# Nanobody substitutions at an interface with Gordonia uridine kinase

Target, uridine kinase from Gordonia: MENTAVPAYRPIDPEGLVVTCAERCAALPGQPVVGIDGAVAARPDLLALRVIEVLRSRGRAAEVVRVGDYVRPASLRLEWGPHDPEAFTTSWYDFAALRREVLDGIRDHQRWLPRLWDELSDRSFRDQRLDAASGQITLIAGEMVVRDDLDLDLTIALRMSRAALLRRTPSDRQWTIDPLLDHQRDAPDPDVEVRYDHPDRPALRG

Starting nanobody (VHH), numbered sequentially along the chain: QVQLVESGGGLVQVGGSLRLSCVVSGSIFSGDDVGWYRQAPGKRREMVADILSDDITFYAGSVKGRFTISRDNAKKTSYLQMNNVKPEDTGVYYCRLNSNRLYWGQGTQVTVSS

In silico complex, binder last:
Amino acid sequence: MENTAVPAYRPIDPEGLVVTCAERCAALPGQPVVGIDGAVAARPDLLALRVIEVLRSRGRAAEVVRVGDYVRPASLRLEWGPHDPEAFTTSWYDFAALRREVLDGIRDHQRWLPRLWDELSDRSFRDQRLDAASGQITLIAGEMVVRDDLDLDLTIALRMSRAALLRRTPSDRQWTIDPLLDHQRDAPDPDVEVRYDHPDRPALRG
Amino acid sequence: QVQLVESGGGLVQVGGSLRLSCVVSGSIFSGDDVGWYRQAPGKRREMVADILSDDITFYAGSVKGRFTISRDNAKKTSYLQMNNVKPEDTGVYYCRLNSNRLYWGQGTQVTVSS
């Protein structure tokens, strides 16, 4: 009985990464909901937007939901002070609303909500729910998207070392680095893992 | 019909300063991220700076400490303040809006002369 070793990371250029992600998404049946996970410094939102651009150019309905548009109101996030590490991992983003409004919305009701809460104004976006298009691929992009309580059809994780995060994360967000890394250590394994310390020279596994 | 119009490019001497503007129409803007990219002749387009909808900023290492990105949501405008410019800053500067898709401006030329 042989234990299959995890494959080594292979280098890929940034355009190749986008195309590879798009092809993995397009291979999924139905109306898949895909996670693009990463620290804010890794810009998972930007990768997601590039991926949907490829998907749309190939005739596929595709949409992005940003985890940052599902932030909880300030009164809930800041209950324990402005930089509490536990608040970041447990109460910063409304993943229950993401599950309800995006995953369950698409899967059960064919309607989904693109944005919930505007962090800067600390107010609801007041968006209306949208009809899910036939075959729609929906990418949820942001921090802590790989988690046990989201049932995603595919997970793509952009991973940066602590050193890279310290270099690339603005000073007012550096307090989130260690709780984010703790979350990532405890999270399920992603389907696709990308070493992203140098976004111009990514390497992927899976 | 999202449109991005860059302005403020031109000729600038080494060590000088220049301010670029990107005016966005046809978008709410406040919920979107804005980026500045540049392309030198014969090179790939590269990120210069990004400002997210929550005002988090990112800079390329080559411009950090010299360039500042900002946004004014009331005017639907992003600015790129370029200080202490170097010859390698020469190129076409593009504004990009990250909304429900990526939108690009037509670009504005910046030329750094000695």

All structures and binding outcomes here are computed, and none has been tested by experiment.

## CDR2 and the surface around target R43

The first round makes the substitution L52→I in the binder's CDR2, where the leucine only grazes target V40 and R43. The predicted verdict for binding is a large impairment, and the starting design remains the template, the best design so far. The variant yields no reliable model of the complex. Isoleucine branches closer to the backbone than leucine, which may disturb the local shape of CDR2, but there are no contacts from which to judge.

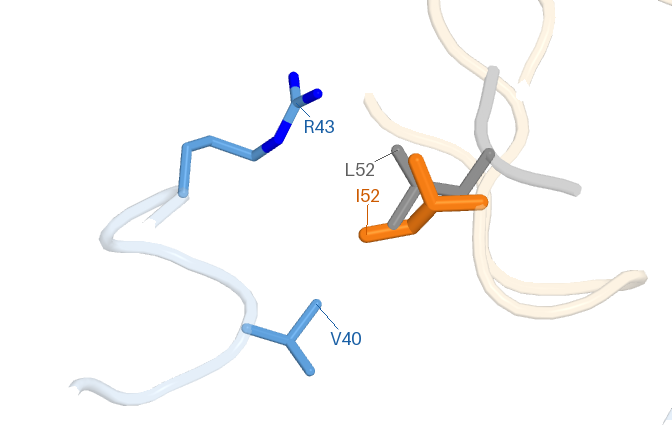
Binder L52→I near target V40 and R43, with the old side chain in gray, the new one in orange and target residues in blue. The close-ups each come from a single predicted structure, whose polar contacts are dashed; only those that persist from model to model count as bonds in the text.

The binder is next altered by L52→R, again replacing the leucine that brushes target V40 and R43. Its predicted grip is thereby greatly loosened, and the template stands. Once more, no dependable binding mode emerges. A long, positive side chain beside target R43 would plausibly be both crowded and repelled.

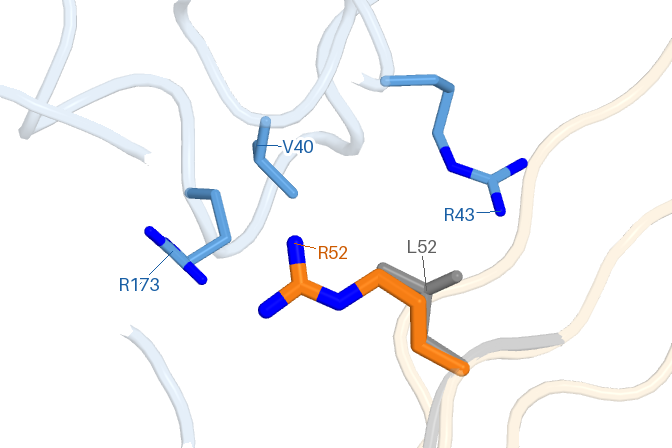
The L52→R variant laid onto the template's pose, with target V40, R43 and R173.

D50→W replaces a CDR2 aspartate that forms a salt bridge with target R43. The variant's predicted engagement with the target fades sharply, so it is set aside. It cannot be placed on the target with confidence. Tryptophan removes the charge that complements R43 and adds considerable bulk, and either change could be responsible.

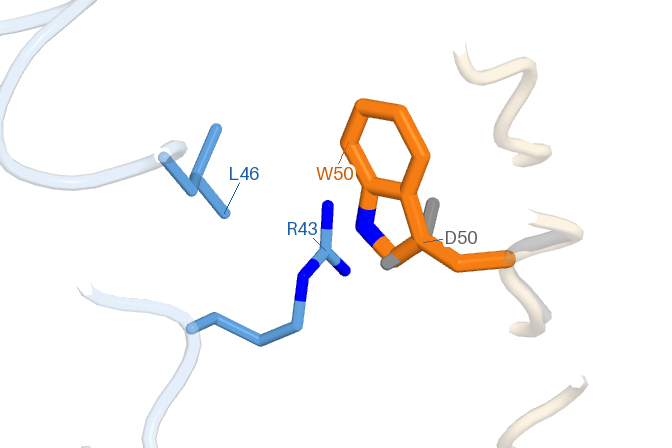
The D50→W variant laid onto the template's pose, with target R43 and L46.

T57→K changes a CDR2 threonine that makes only glancing contact with target P170. With this substitution, the computed verdict is a large improvement, and the variant becomes the template. The lysine has the same marginal contact with P170, so direct interactions do not explain the gain.

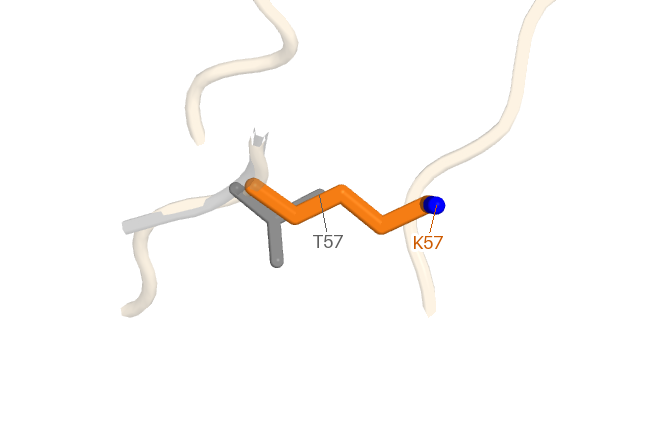
Binder T57→K, with no target residue close enough to be drawn.

F58→M alters the adjacent binder residue, whose ring lies against target V40, A41, R43 and P170. The modelled grip is much loosened, and F58 is retained. Methionine still reaches V40, R43 and P170 but loses A41. A flexible, narrow chain probably covers this largely nonpolar patch less well than a flat, rigid ring.

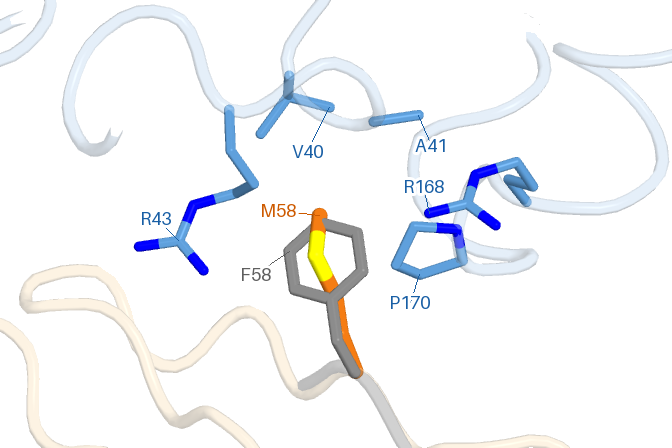
Binder F58→M with target V40, A41, R43, R168 and P170.

F58→W places a larger aromatic ring where phenylalanine meets target V40, A41, R43 and P170. Engagement is predicted to fall steeply, and the template is unchanged. No trustworthy pose is obtained. Together with the methionine result, this suggests that the patch selects for the size and shape of phenylalanine, and that hydrophobicity alone is insufficient.

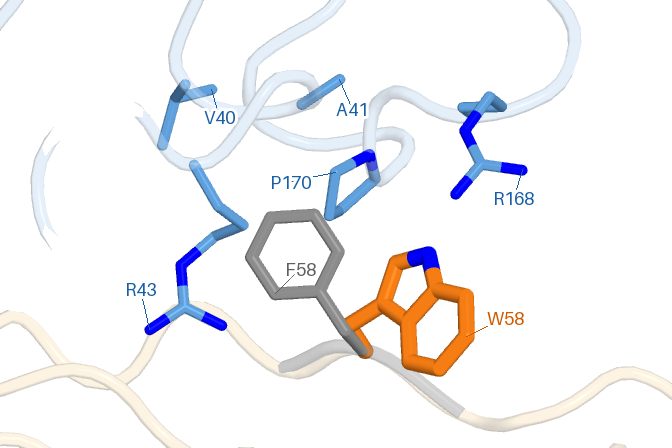
The F58→W variant laid onto the template's pose, with target V40, A41, R43, R168 and P170.

## CDR1 and CDR3 beside target R66

D33→S removes a CDR1 carboxylate that, in the current template, forms salt bridges with target R43 and R66 while lying near the like charge of target D45. The predicted result is a severe impairment, and D33 stays. Serine makes only faint contact with D45 and forms neither bridge. Pairing with the arginines apparently outweighs any repulsion from the neighboring aspartate.

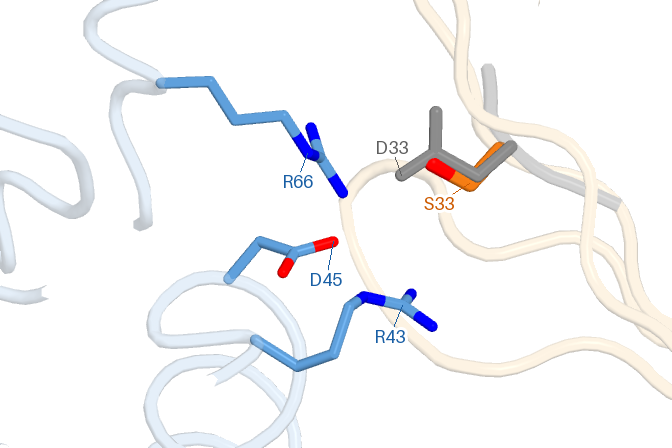
Binder D33→S with target R43, D45 and R66.

The binder is then altered by S99→G in CDR3, where the serine is linked to target R66 by a backbone hydrogen bond. Its computed hold is greatly weakened, and the substitution is dropped. Glycine scarcely contacts R66, and the whole pose shifts. Binder D33 loses its salt bridge with target R43, binder D54 loses its bridge with target R173, and binder I56 leaves target P170. Glycine can make backbone hydrogen bonds, so the likelier cause is that its flexibility lets the loop stray from the bonding conformation.

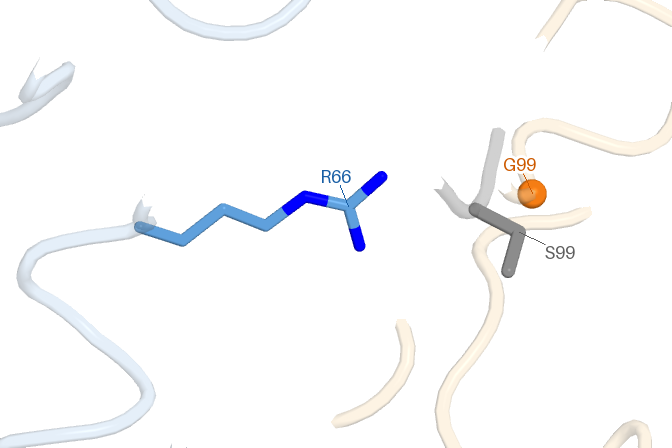
Binder S99→G with target R66.

## Target E119, R43 and R115 opposite CDR1 and CDR2

D54→N neutralizes a CDR2 aspartate that forms a salt bridge with target R173 but sits close to the negative target E119. The variant's predicted engagement intensifies greatly, and it becomes the template, carrying K57 and N54. Asparagine hydrogen-bonds to E119 and rests against it, while binder D55 gains contact with target L120. The amide has nearly the shape of the carboxylate but can donate a hydrogen bond. Turning repulsion into attraction in this way seems to be worth more than the lost bridge to R173.

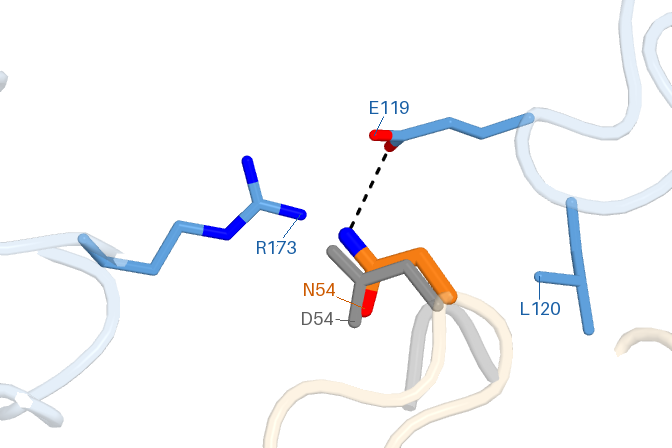
Binder D54→N with target E119, L120 and R173.

L52→Y revisits the binder leucine that lightly touches target V40 and R43. Here the predicted verdict is a clear impairment, and the template is kept. Tyrosine contacts and hydrogen-bonds to target R43 and D45, and binder D50 gains packing against R43. However, the salt bridge from binder D33 to R43 disappears, as does the contact of binder D55 with target L120. The new interactions appear to displace more valuable ones.

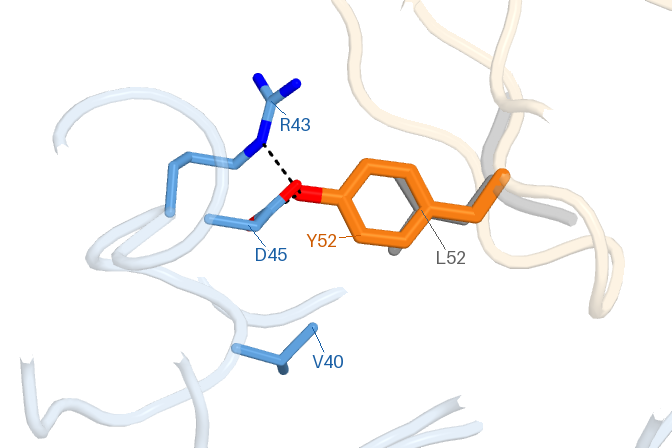
Binder L52→Y with target V40, R43 and D45.

I28→V shortens a CDR1 side chain that just reaches target R115. The modelled grip is kept essentially as it was, and the substitution is not carried forward. Valine makes no consistent contact with the target, which suggests that the original touch contributes little.

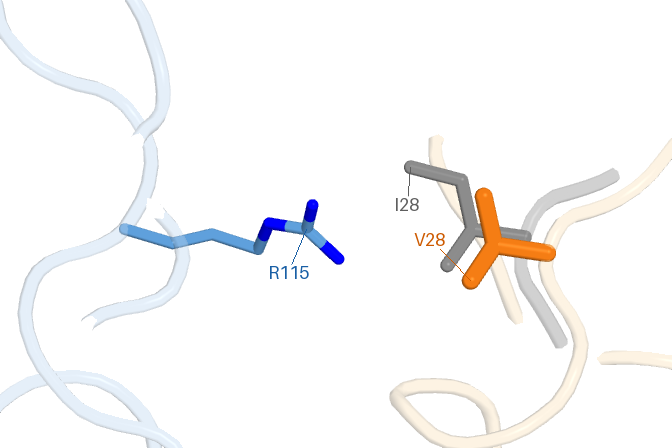
Binder I28→V with target R115.

L52→F introduces a ring without a hydroxyl in place of the leucine at the margin of target V40 and R43. Predicted engagement fades markedly, and L52 is retained. Phenylalanine packs more fully against both residues, but the D33 bridge to target R43 and the D55 contact with target L120 are again lost. Added bulk probably disturbs the neighboring interactions, and tyrosine's hydrogen bonds may explain why its penalty is smaller.

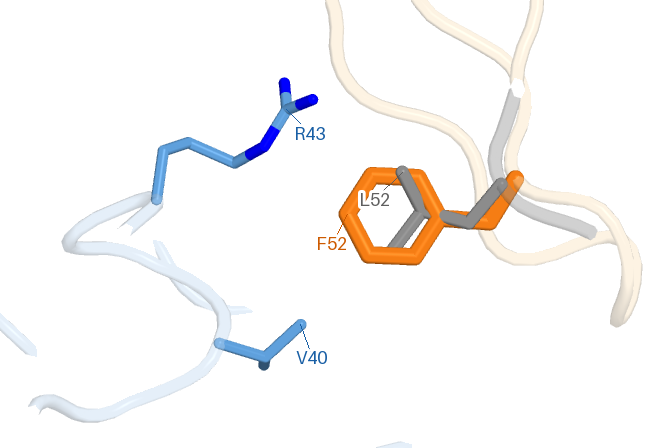
Binder L52→F with target V40 and R43.

N54→Y replaces the binder asparagine that touches and hydrogen-bonds to target E119. The computed verdict is a large impairment, leaving the template in place. Tyrosine lies against target G68 and E119, and binder S53 gains a hydrogen bond to target R66, but the hydrogen bond to E119 is gone. The tyrosine hydroxyl is presumably too far from the backbone to stand in for the amide.

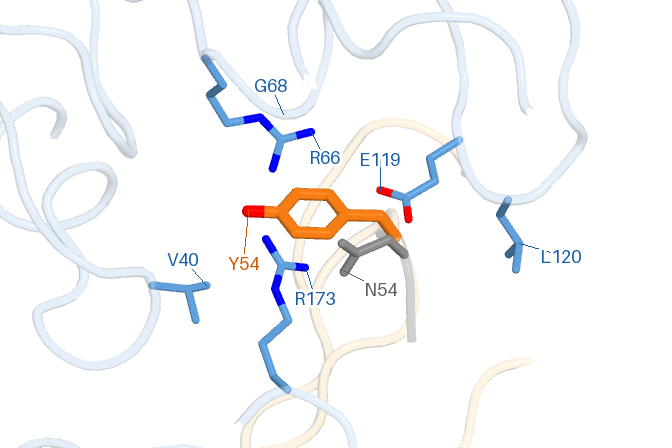
Binder N54→Y with target V40, R66, G68, E119, L120 and R173.

N54→F exchanges the same hydrogen-bonding partner of target E119 for a nonpolar ring. The predicted grip is thereby much loosened, and the variant is discarded. Phenylalanine contacts E119 without hydrogen bonding, while binder D55 loses target L120 and binder I56 loses target R173. The ring offers the carboxylate no polar partner and may also push the adjacent loop residues away.

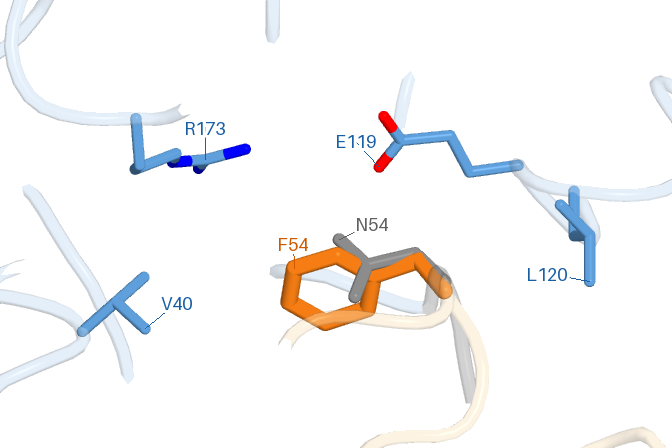
Binder N54→F with target V40, E119, L120 and R173.

N54→P substitutes a compact, rigid residue for the amide bonded to target E119. Engagement is expected to decline sharply, so N54 stays. Proline rests against target E119 and L120, and binder D50 gains packing on target R43, but the D33 bridge to R43 and the D55 contact with L120 are lost. Proline may distort the turn, and like both aromatic replacements it makes no hydrogen bond to E119, which points to that bond as the main requirement here.

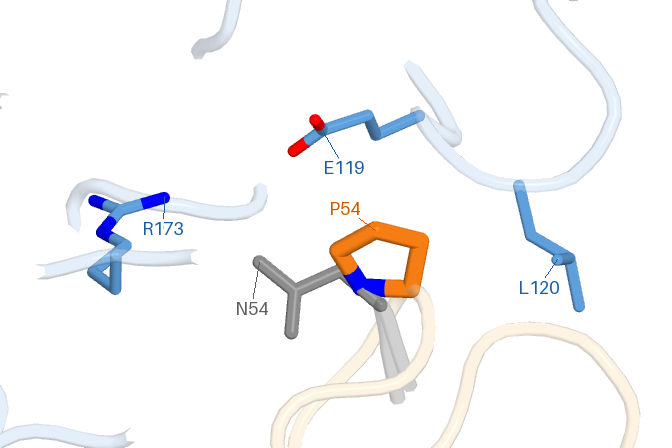
Binder N54→P with target E119, L120 and R173.

## CDR3 and the target's arginines

R96→E reverses the charge of a CDR3 residue that lies against target L46, close to the like charges of target R43 and R50. The predicted verdict is no appreciable change, and the template keeps R96. Glutamate forms a salt bridge with R50. Elsewhere, binder Y37 hydrogen-bonds to R50, binder L52 packs against R43, and binder K64 hydrogen-bonds to the backbone of target R167. The packing of residue 96 on L46 and of binder D55 on target L120 is lost. These losses may offset the better charge pairing, although the contacts do not fully explain the even result.

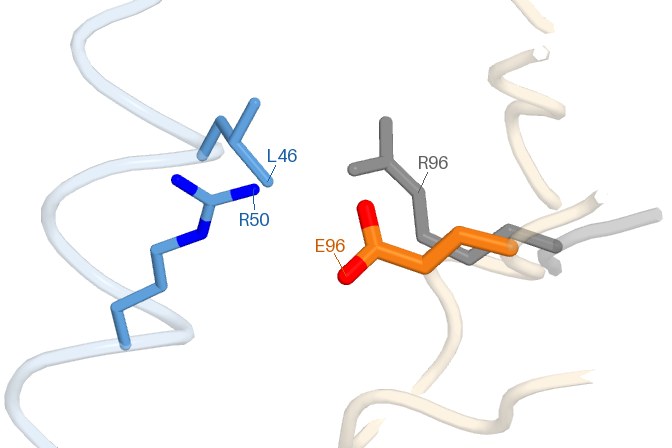
Binder R96→E with target L46 and R50.

L52→H, in CDR2, puts a polar ring in place of the leucine that skims target V40 and R43. The binder's computed grip is greatly loosened, and the substitution is not adopted. Histidine touches and hydrogen-bonds to R43, while binder D55 loses target L120. All the rings tried at position 52 cost this contact, consistent with a subtle displacement of CDR2. That loss alone is unlikely to explain the penalty, since R96→E shares it with little effect.

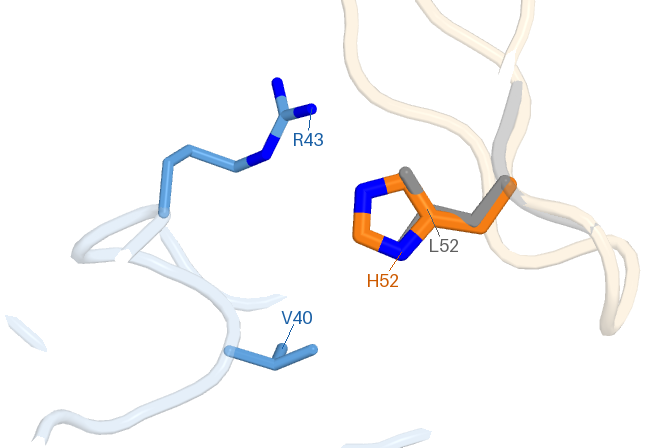
Binder L52→H with target V40 and R43.

S99→A removes the hydroxyl from the CDR3 serine joined to target R66 by a backbone hydrogen bond. The variant's predicted engagement remains about steady, and S99 stays in the template. Alanine preserves the bond. The contrast with glycine suggests that the hydroxyl is dispensable, whereas a β-carbon helps hold the backbone in position.

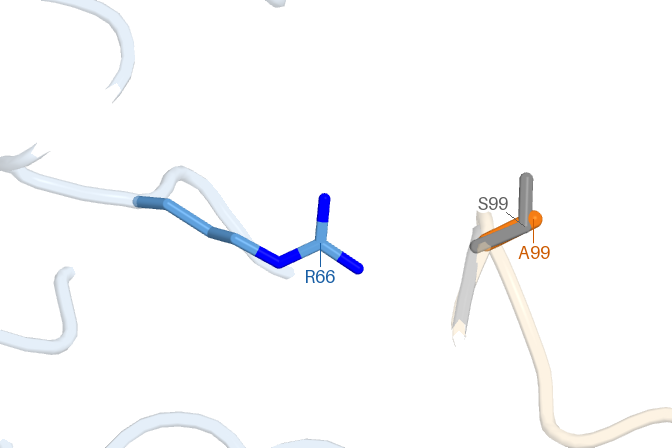
Binder S99→A with target R66.

## The complex and the target's preferences

The best design overall carries D54→N + T57→K. It has a confidently modelled interface and is predicted to bind far better than the starting nanobody.

Final sequence: QVQLVESGGGLVQVGGSLRLSCVVSGSIFSGDDVGWYRQAPGKRREMVADILSNDIKFYAGSVKGRFTISRDNAKKTSYLQMNNVKPEDTGVYYCRLNSNRLYWGQGTQVTVSS

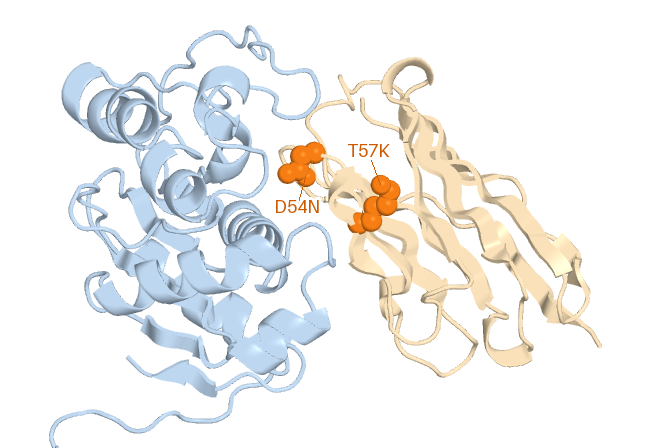
The final complex, with the target in pale blue, the binder in pale orange and the side chains that differ from the start as orange spheres.

The predictions favor a binder that meets target R43 with carboxylates at positions 33 and 50, and covers target V40, A41, R43 and P170 with phenylalanine at 58. Opposite target E119, position 54 is best served by a small, neutral hydrogen-bond donor, with asparagine preferred over aspartate, aromatic rings and proline. Leucine at 52 and lysine at 57 are favored despite making little direct contact.

In CDR3, the models favor serine or alanine at 99 to maintain the backbone hydrogen bond to target R66. Binder N98 and N100 add backbone hydrogen bonds to target R66 and R56, respectively, and binder L102 covers target L46 and L49. In CDR2, D55 meets target L120, and I56 meets target P170 and R173. None of these supporting residues is varied, so their side-chain preferences remain open. Position 28 tolerates valine, and position 96 accepts either charge.

The changes to avoid, on these predictions, are removing the carboxylates near target R43, resizing F58, placing glycine at 99, and introducing β-branching, positive charge or a ring at 52. Additional contacts at one position do not ensure stronger predicted binding, especially when they come at the expense of interactions already in place.